Designing a minibinder for a Rubinisphaera STAS domain protein

The target is a STAS domain-containing protein from Rubinisphaera, possibly just one domain of it, and the binding site spans helices and adjoining loops.

Target sequence: MASRFVPMDNISPTKLFDVERRDNITILHLAPHPFTQRYESIHHEYNVVMKQMEDLSPPYLVFDFSDCRYIDSIMVGTIVQLTHRARDLDGNAVLIHVSTQIEDILRSLMMLESRKAIWQAYPSYEEAIKDLPW

The starting binder, a 71-residue minibinder: SKEEKEVKKLLKEVAKLYKKVSKVAKKQGNPLRKKAADILIGLIENGNYPYNTPEDLKDVIKVLKKILAAS

The two are predicted to dock like this:
Amino acid sequence: MASRFVPMDNISPTKLFDVERRDNITILHLAPHPFTQRYESIHHEYNVVMKQMEDLSPPYLVFDFSDCRYIDSIMVGTIVQLTHRARDLDGNAVLIHVSTQIEDILRSLMMLESRKAIWQAYPSYEEAIKDLPW
Amino acid sequence: SKEEKEVKKLLKEVAKLYKKVSKVAKKQGNPLRKKAADILIGLIENGNYPYNTPEDLKDVIKVLKKILAAS
Repeated sequence: MASRFVPMDNISPTKLFDVERRDNITILHLAPHPFTQRYESIHHEYNVVMKQMEDLSPPYLVFDFSDCRYIDSIMVGTIVQLTHRARDLDGNAVLIHVSTQIEDILRSLMMLESRKAIWQAYPSYEEAIKDLPW
Repeated sequence: SKEEKEVKKLLKEVAKLYKKVSKVAKKQGNPLRKKAADILIGLIENGNYPYNTPEDLKDVIKVLKKILAAS
């Protein structure tokens, strides 16, 4: 029997962020599922990232939307909190691979591409790192 | 403090304006703007709204009033 049919992940501790470190940059790969369904996981995942940022000086965050086609106020609030913490530590945060649909939502009321934008967005990681330290 | 009271007052006005923007966007068949407004209302309600100075909040109010006047 192939082991892939064993239900090991029916209540998986699936991360809301799949965290990847490249040098001094922390890449947070957003899960495809809505954050509102994972309240306890959100608190735990947030604290893990916050603790990791204490070991970086300054922390640079990349929120990767490659697999993300959903947006809600809990998700946005979580990444705003992480962004503000990184900035408090003299770092910053940017978005990459934002889908056209999500980009249009964020642009509609100036969360992107305005003087009051929360984040800059780049088409890719490679484009984003050219502008460090953002 | 005086600034904290002003911020609290301005946030109430911003939330009111986003609610109007959401309602107008729904009526006009603009689902992207409605979604954006609803997200921003949720940020205010959850204490995660990113703008927290009187200067920034007054700028947001000015923009939202322009949007509503043009609709």

The target's helices contribute Ser73, Val76, Gln81, Asp104, Ile105 and Leu109, among others, while its loops supply Tyr70, Ile71, Met110, Met111, Lys116 and Ile118. The binder meets them mainly with its second helix and the following loop, with additional contacts from its first and third helices.

All structures and outcomes here are computed, so each verdict comes from a prediction and not from an assay. Every design is compared with the template, meaning the best binder so far, initially the starting sequence. Mutations are always in the binder.

With Lys35→His introduced, the binder's predicted affinity falls. In the second helix, Lys35 hydrogen-bonds to the backbone of target Ile71 and lies against Ile71 and Ile105. Histidine keeps the bond and the Ile105 contact but trades packing on Ile71 for Tyr70. That modest rearrangement does not clearly explain the drop.

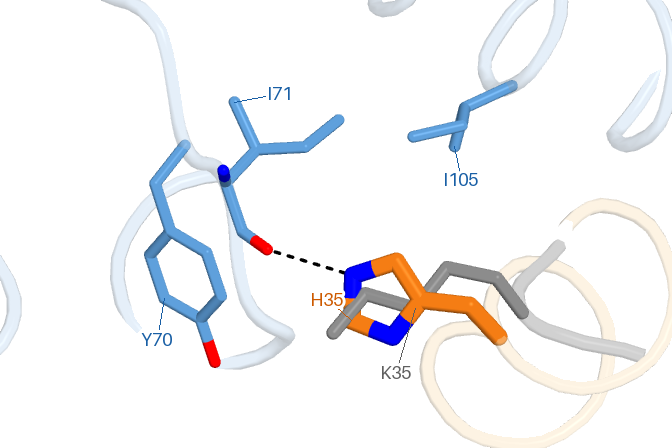
Lys35→His near target Tyr70, Ile71 and Ile105, with the old side chain gray, the new one orange and target residues blue. Here and below, any dashes link polar atoms that lie close in one sampled model; the text follows the consensus of the predictions, so the two can differ.

Ala37→Ser with Leu43→Gly renders the binder much less potent in the prediction. Both sit in the second helix, where Ala37 only grazes target Leu109 and Leu43 rests on Ser73 and Val76. No reliable bound structure emerges. Glycine removes a hydrophobic side chain and tends to destabilize helices, though the serine may contribute too.

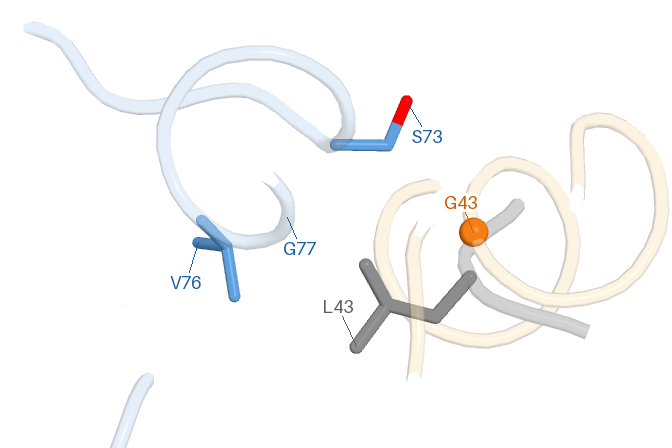
Leu43→Gly beside target Ser73, Val76 and Gly77.

With Ala37→Gly and Val63→Lys, the modelled hold on the target loosens. Gly37 has no consistent target contact, while Lys63, in the third helix, touches target Met110 as valine did. Binder Lys35 stops packing against Ile71, although Pro50 and Asp56 gain contacts. A more flexible helix or a charge beside methionine could be responsible.

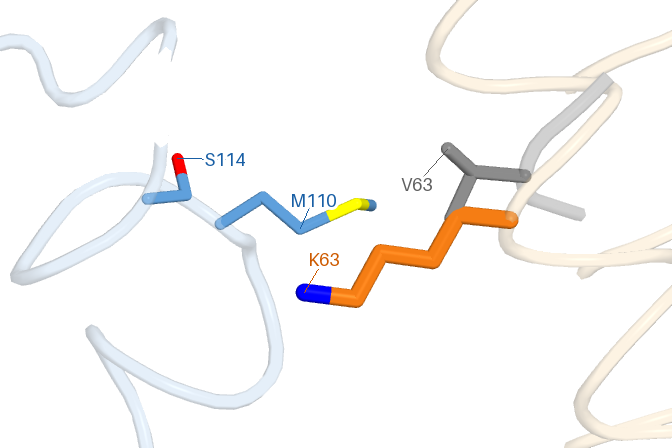
Val63→Lys with target Met110 and Ser114.

Predicted affinity falls sharply with Leu43→Arg. The complex can no longer be modelled with confidence, and this time the mutation stands alone. Leucine's spot against target Ser73 and Val76 probably suits a compact hydrocarbon better than a long, charged side chain.

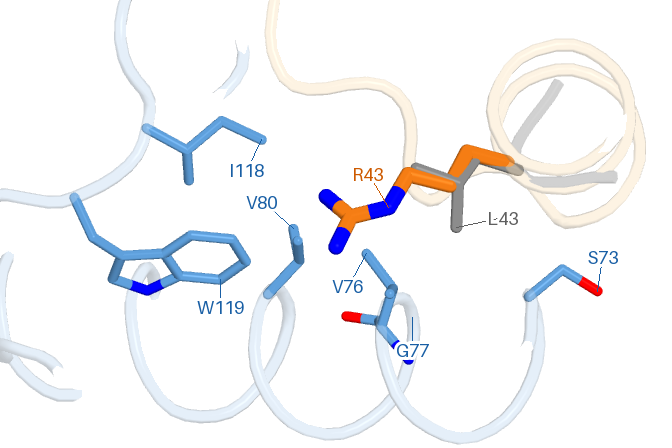
Leu43→Arg overlaid on the template's pose, near target Ser73, Val76, Gly77 and Val80.

Tyr51→Trp plus Asp59→Gln makes the binder a far less potent partner, as computed. Tryptophan keeps the loop tyrosine's packing and backbone hydrogen bond with target Lys116, and adds Met110 and Met111. In the third helix, however, neutral Gln59 gives up aspartate's salt bridge to Lys116 and merely brushes Arg115. The lost charge pair is a plausible cause, but the bulkier ring cannot be cleared.

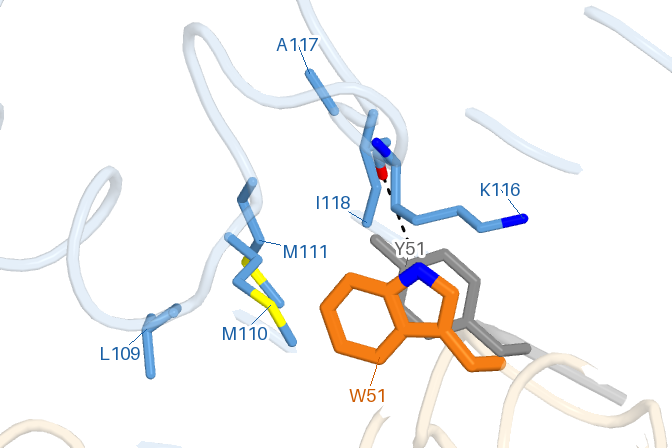
Tyr51→Trp among target Met110, Met111, Lys116 and Ile118.

With Val24→Ala and Leu40→Val, the predicted hold tightens. Position 24, in the first helix, makes no lasting target contact either way. In the second helix, Leu40 touches target Leu109 and Met111, whereas valine touches only Leu109. Binder Pro50 now reaches Val80 and Met111, and Tyr51 also reaches Met111. The smaller residue may let the loop settle closer, though neither mutation is tested alone. Both go into the template.

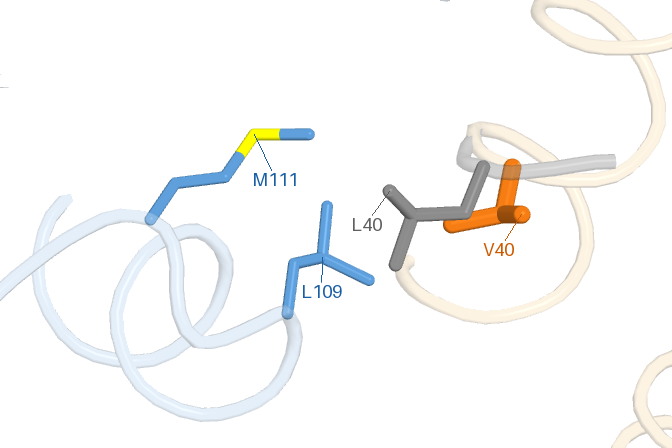
Leu40→Val next to target Leu109 and Met111.

Once Ala36→Val is introduced, computed affinity rises. In the template, this second-helix alanine contacts just Leu109 on the target, while valine reaches Ile105, Ser108 and Leu109, apparently filling spare room in a largely hydrophobic patch. Binder Tyr51 picks up Met110, although packing fades between Val40 and Leu109, Tyr51 and Ile118, and Asp59 and Lys116. The template takes on Val36.

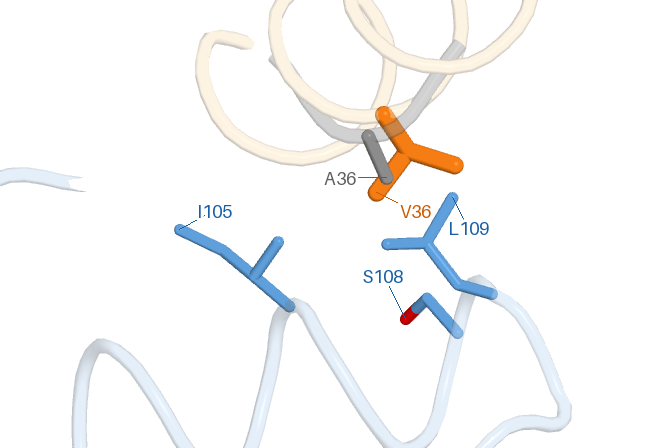
Ala36→Val against target Ile105, Ser108 and Leu109.

Tyr51→Gln with Asp56→Glu is predicted to render the binder much less potent. Tyr51 now packs against target Met110, Met111 and Lys116 and hydrogen-bonds to the backbones of Met110 and Lys116. Glutamine hardly reaches Lys116. In the third helix, Glu56 preserves aspartate's salt bridge to that lysine, so the missing tyrosine is the likelier problem.

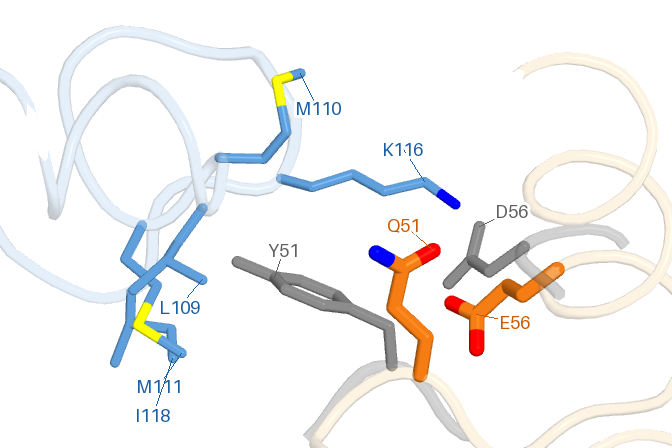
Tyr51→Gln and Asp56→Glu near target Met110, Met111 and Lys116.

With Ile39→Ala and Tyr51→His, the modelled hold loosens greatly. Ile39, in the second helix, lies across target Asp72, Ser73, Val76 and Leu109, a span too wide for alanine. Histidine is also shorter and more polar than tyrosine. No dependable binding arrangement is found, and the two effects cannot be separated.

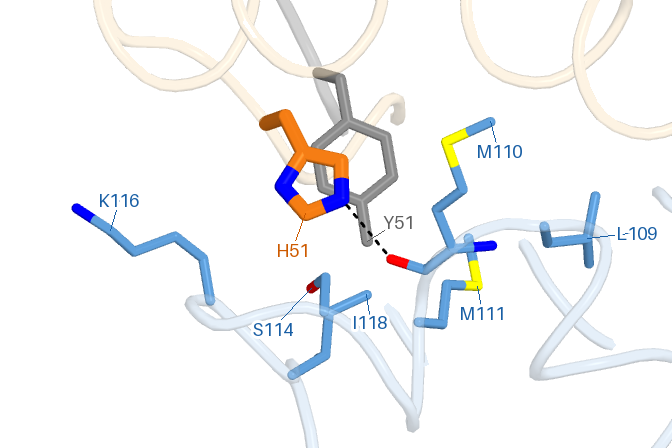
Tyr51→His with target Met110, Met111 and Lys116.

With Tyr51→Ile and Asp56→Ala in place, expected affinity drops steeply. Isoleucine fails to maintain contact where tyrosine met the target's methionines, and alanine cannot form the salt bridge to Lys116. Binder Lys35 also loses a hydrogen bond that it makes to target Tyr70 in the current template. A hydrophobic residue at 51 seems insufficient, at least without the acid at 56.

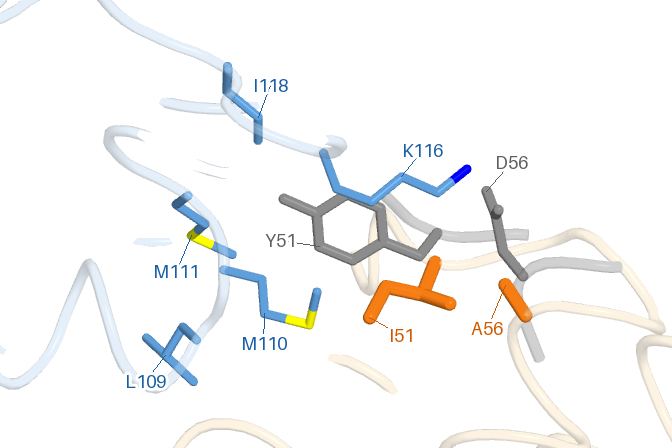
Tyr51→Ile and Asp56→Ala near target Met110, Met111 and Lys116.

Lys35→Arg leaves the binder about as potent as before in the model. Arginine retains the hydrogen bonds to target Tyr70 and the Ile71 backbone, while its packing moves from Ile71 and Ile105 to Tyr70. One long, positively charged donor appears to stand in for another. The template keeps lysine.

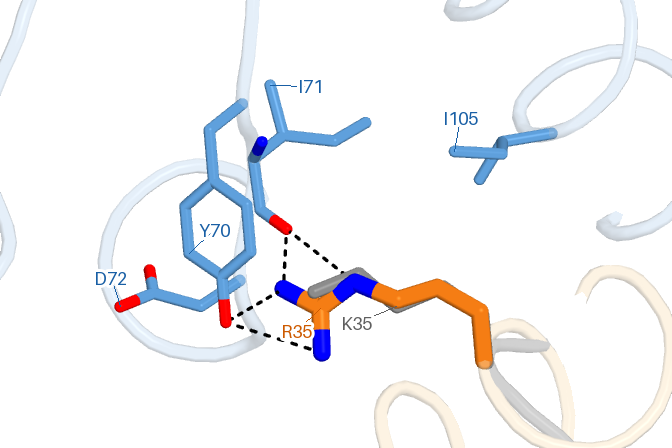
Lys35→Arg beside target Tyr70, Ile71, Asp72 and Ile105.

With Lys35→His, now on the updated template, the predicted hold is essentially unchanged. Histidine lacks the hydrogen bond to target Tyr70, but packs against Tyr70 and Ile105 and still bonds to the Ile71 backbone. The same mutation was unfavorable in the starting binder, so its cost seems to depend on the surrounding sequence. Lysine stays.

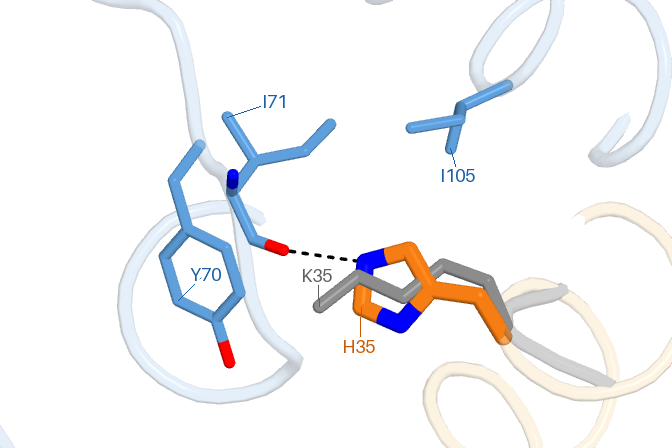
Lys35→His with target Tyr70, Ile71 and Ile105.

Computed affinity falls a long way with Leu43→Ala, and no trustworthy complex is obtained. Alanine is uncharged and favors helices, so neither charge nor helix breaking is a good explanation. More likely, a methyl group simply cannot replace leucine's bulk against target Ser73 and Val76.

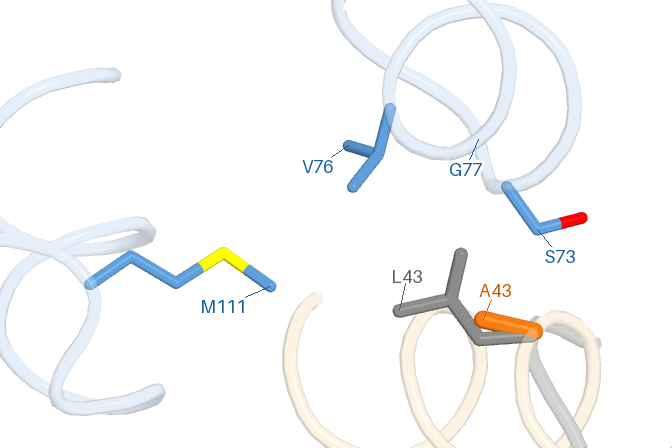
Leu43→Ala near target Ser73, Val76, Gly77 and Met111.

Pro50→Phe renders the binder far less potent, according to the prediction. The loop proline sits against target Met111 and Ile118. Phenylalanine keeps Met111, swaps Ile118 for Lys116 and adds a backbone hydrogen bond there. Binder Tyr49, Tyr51 and Glu55 gain interactions too, but the second helix loses its Leu32–Asp104, Lys35–Tyr70 and Val36–Leu109 contacts with the target. Replacing a rigid proline with a large ring may reshape the loop at the helix's expense.

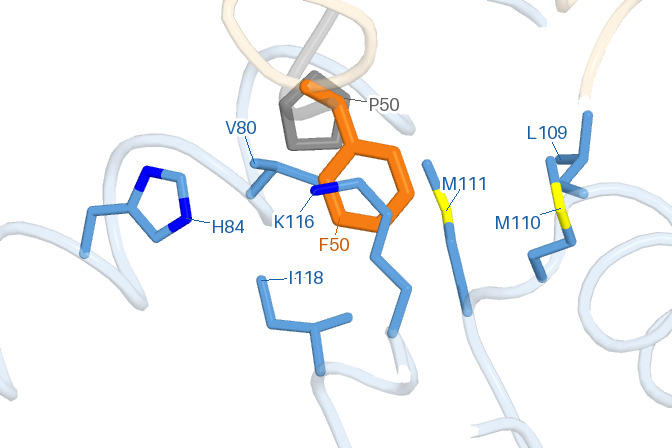
Pro50→Phe among target Val80, Met111, Lys116 and Ile118.

With Val36→Asp and Tyr51→Trp, the expected hold slackens markedly, and the binder cannot be placed with confidence. Aspartate would put a charge where valine meets target Ile105 and Leu109, which is usually costly. Tryptophan again comes with a second mutation, so its own effect remains unknown.

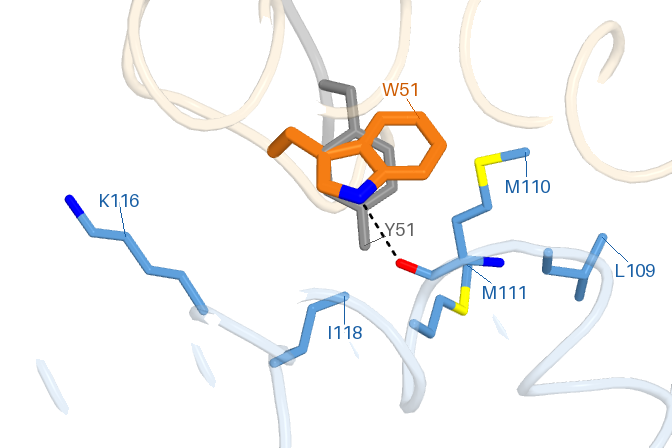
Tyr51→Trp near target Leu109, Met110, Met111 and Lys116.

Introducing Leu32→Lys and Val40→Leu greatly lowers predicted affinity. Leu32, in the second helix, touches target Asp104 and Ile105; lysine gains a salt bridge to the first but lets go of the second. Leu40 restores packing on Leu109, yet binder Lys35 loses its hydrogen bonds to Tyr70 and Ile71, and Tyr51 stops packing against Met110. Whichever mutation is responsible, the new charge pair does not compensate.

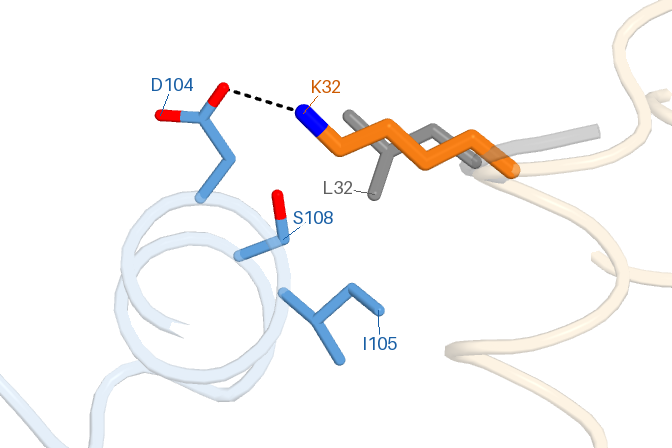
Leu32→Lys beside target Asp104, Ile105 and Ser108.

Tyr51→Leu with Asp56→Asn yields a binder modelled as much less potent. Leucine makes no stable target contact, and asparagine, similar to aspartate in shape but neutral, only skims target Lys116. Losing the tyrosine's interactions and the salt bridge together probably leaves this end of the interface poorly anchored.

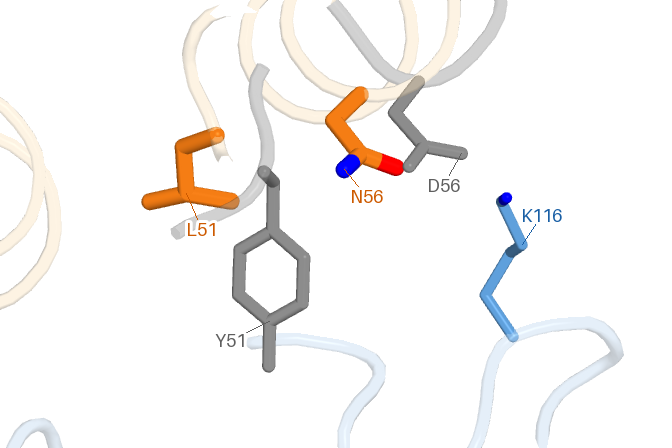
Tyr51→Leu and Asp56→Asn near target Lys116, with the template overlaid on the new pose.

With Ile39→Met and Val40→Tyr, the computed hold weakens severely, and the bound position becomes uncertain. Flexible methionine replaces the branched isoleucine lying against target Val76 and Leu109, while a large ring replaces a valine that just skirts Leu109. Crowding is plausible, but either mutation could be at fault.

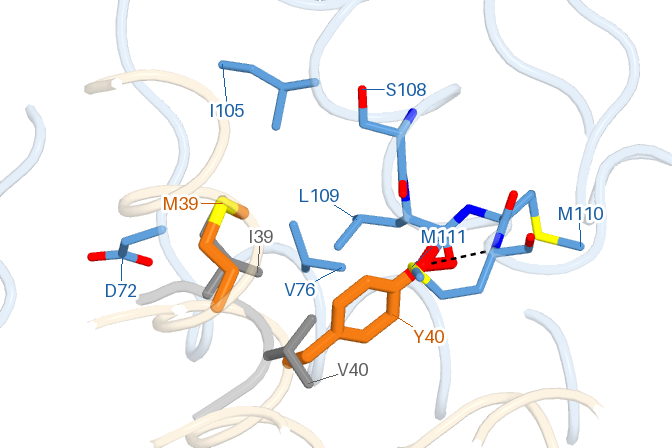
Ile39→Met and Val40→Tyr near target Val76, Leu109, Met110 and Met111.

With Val36→Phe and Leu43→Gln introduced, predicted affinity falls heavily, again without a credible complex. Phenylalanine may be too big for valine's space by target Ile105 and Leu109, and glutamine brings a polar amide toward Val76. Since other replacements of Leu43 fare so poorly alone, the phenylalanine cannot be judged separately.

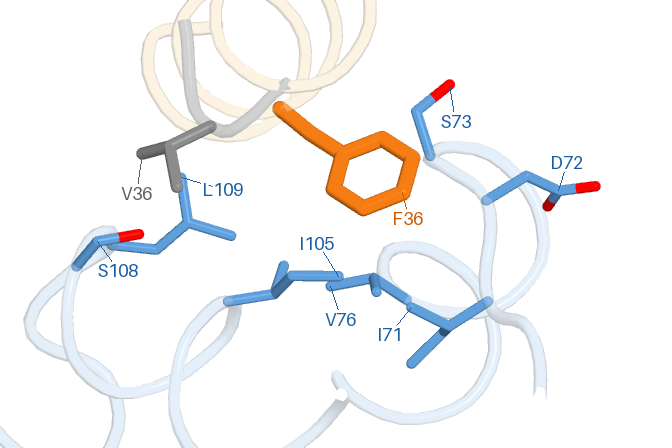
Val36→Phe among target Ile71, Val76, Ile105 and Leu109.

The best design overall carries Val24→Ala, Ala36→Val and Leu40→Val. It is predicted to bind far better than the starting sequence, with a confidently modelled interface.

Final sequence: SKEEKEVKKLLKEVAKLYKKVSKAAKKQGNPLRKKVADIVIGLIENGNYPYNTPEDLKDVIKVLKKILAAS

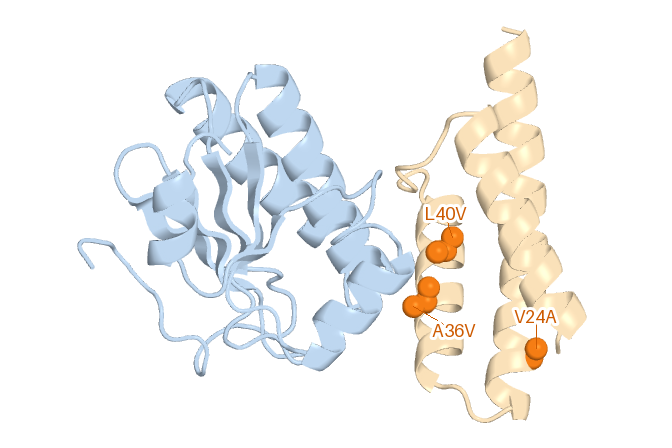
The whole final complex, with the target pale blue, the binder pale orange and the side chains that differ from the start as orange spheres.

For this target, the predictions favor medium-sized hydrophobic residues along the binder's second helix: Leu32 against target Asp104 and Ile105, Val36 against Ile105, Ser108 and Leu109, Ile39 across Val76 and Leu109, and Leu43 against Ser73 and Val76. The evidence is most direct for valine over alanine at 36 and for leucine at 43. Valine is favored at 40, though it arrives together with Ala24. Position 35 is more forgiving in the final binder, accepting lysine, arginine or histidine, all of which hydrogen-bond to the target's Ile71 backbone.

Beyond that helix, the models favor Pro50 against target Met111 and Ile118, Tyr51 against Met110, Met111 and Lys116, and an acid at 56 to pair with Lys116, although 51 and 56 are never changed alone. Binder Asn48, never varied, hydrogen-bonds to Gln81. The predictions argue against shrinking or charging position 43 or putting a large ring at 50 and, less directly, against charges or bulky rings on the helix's hydrophobic face and giving up Tyr51. They also favor preserving the fit across the whole site over adding a local salt bridge or hydrogen bond that comes with lost contacts elsewhere.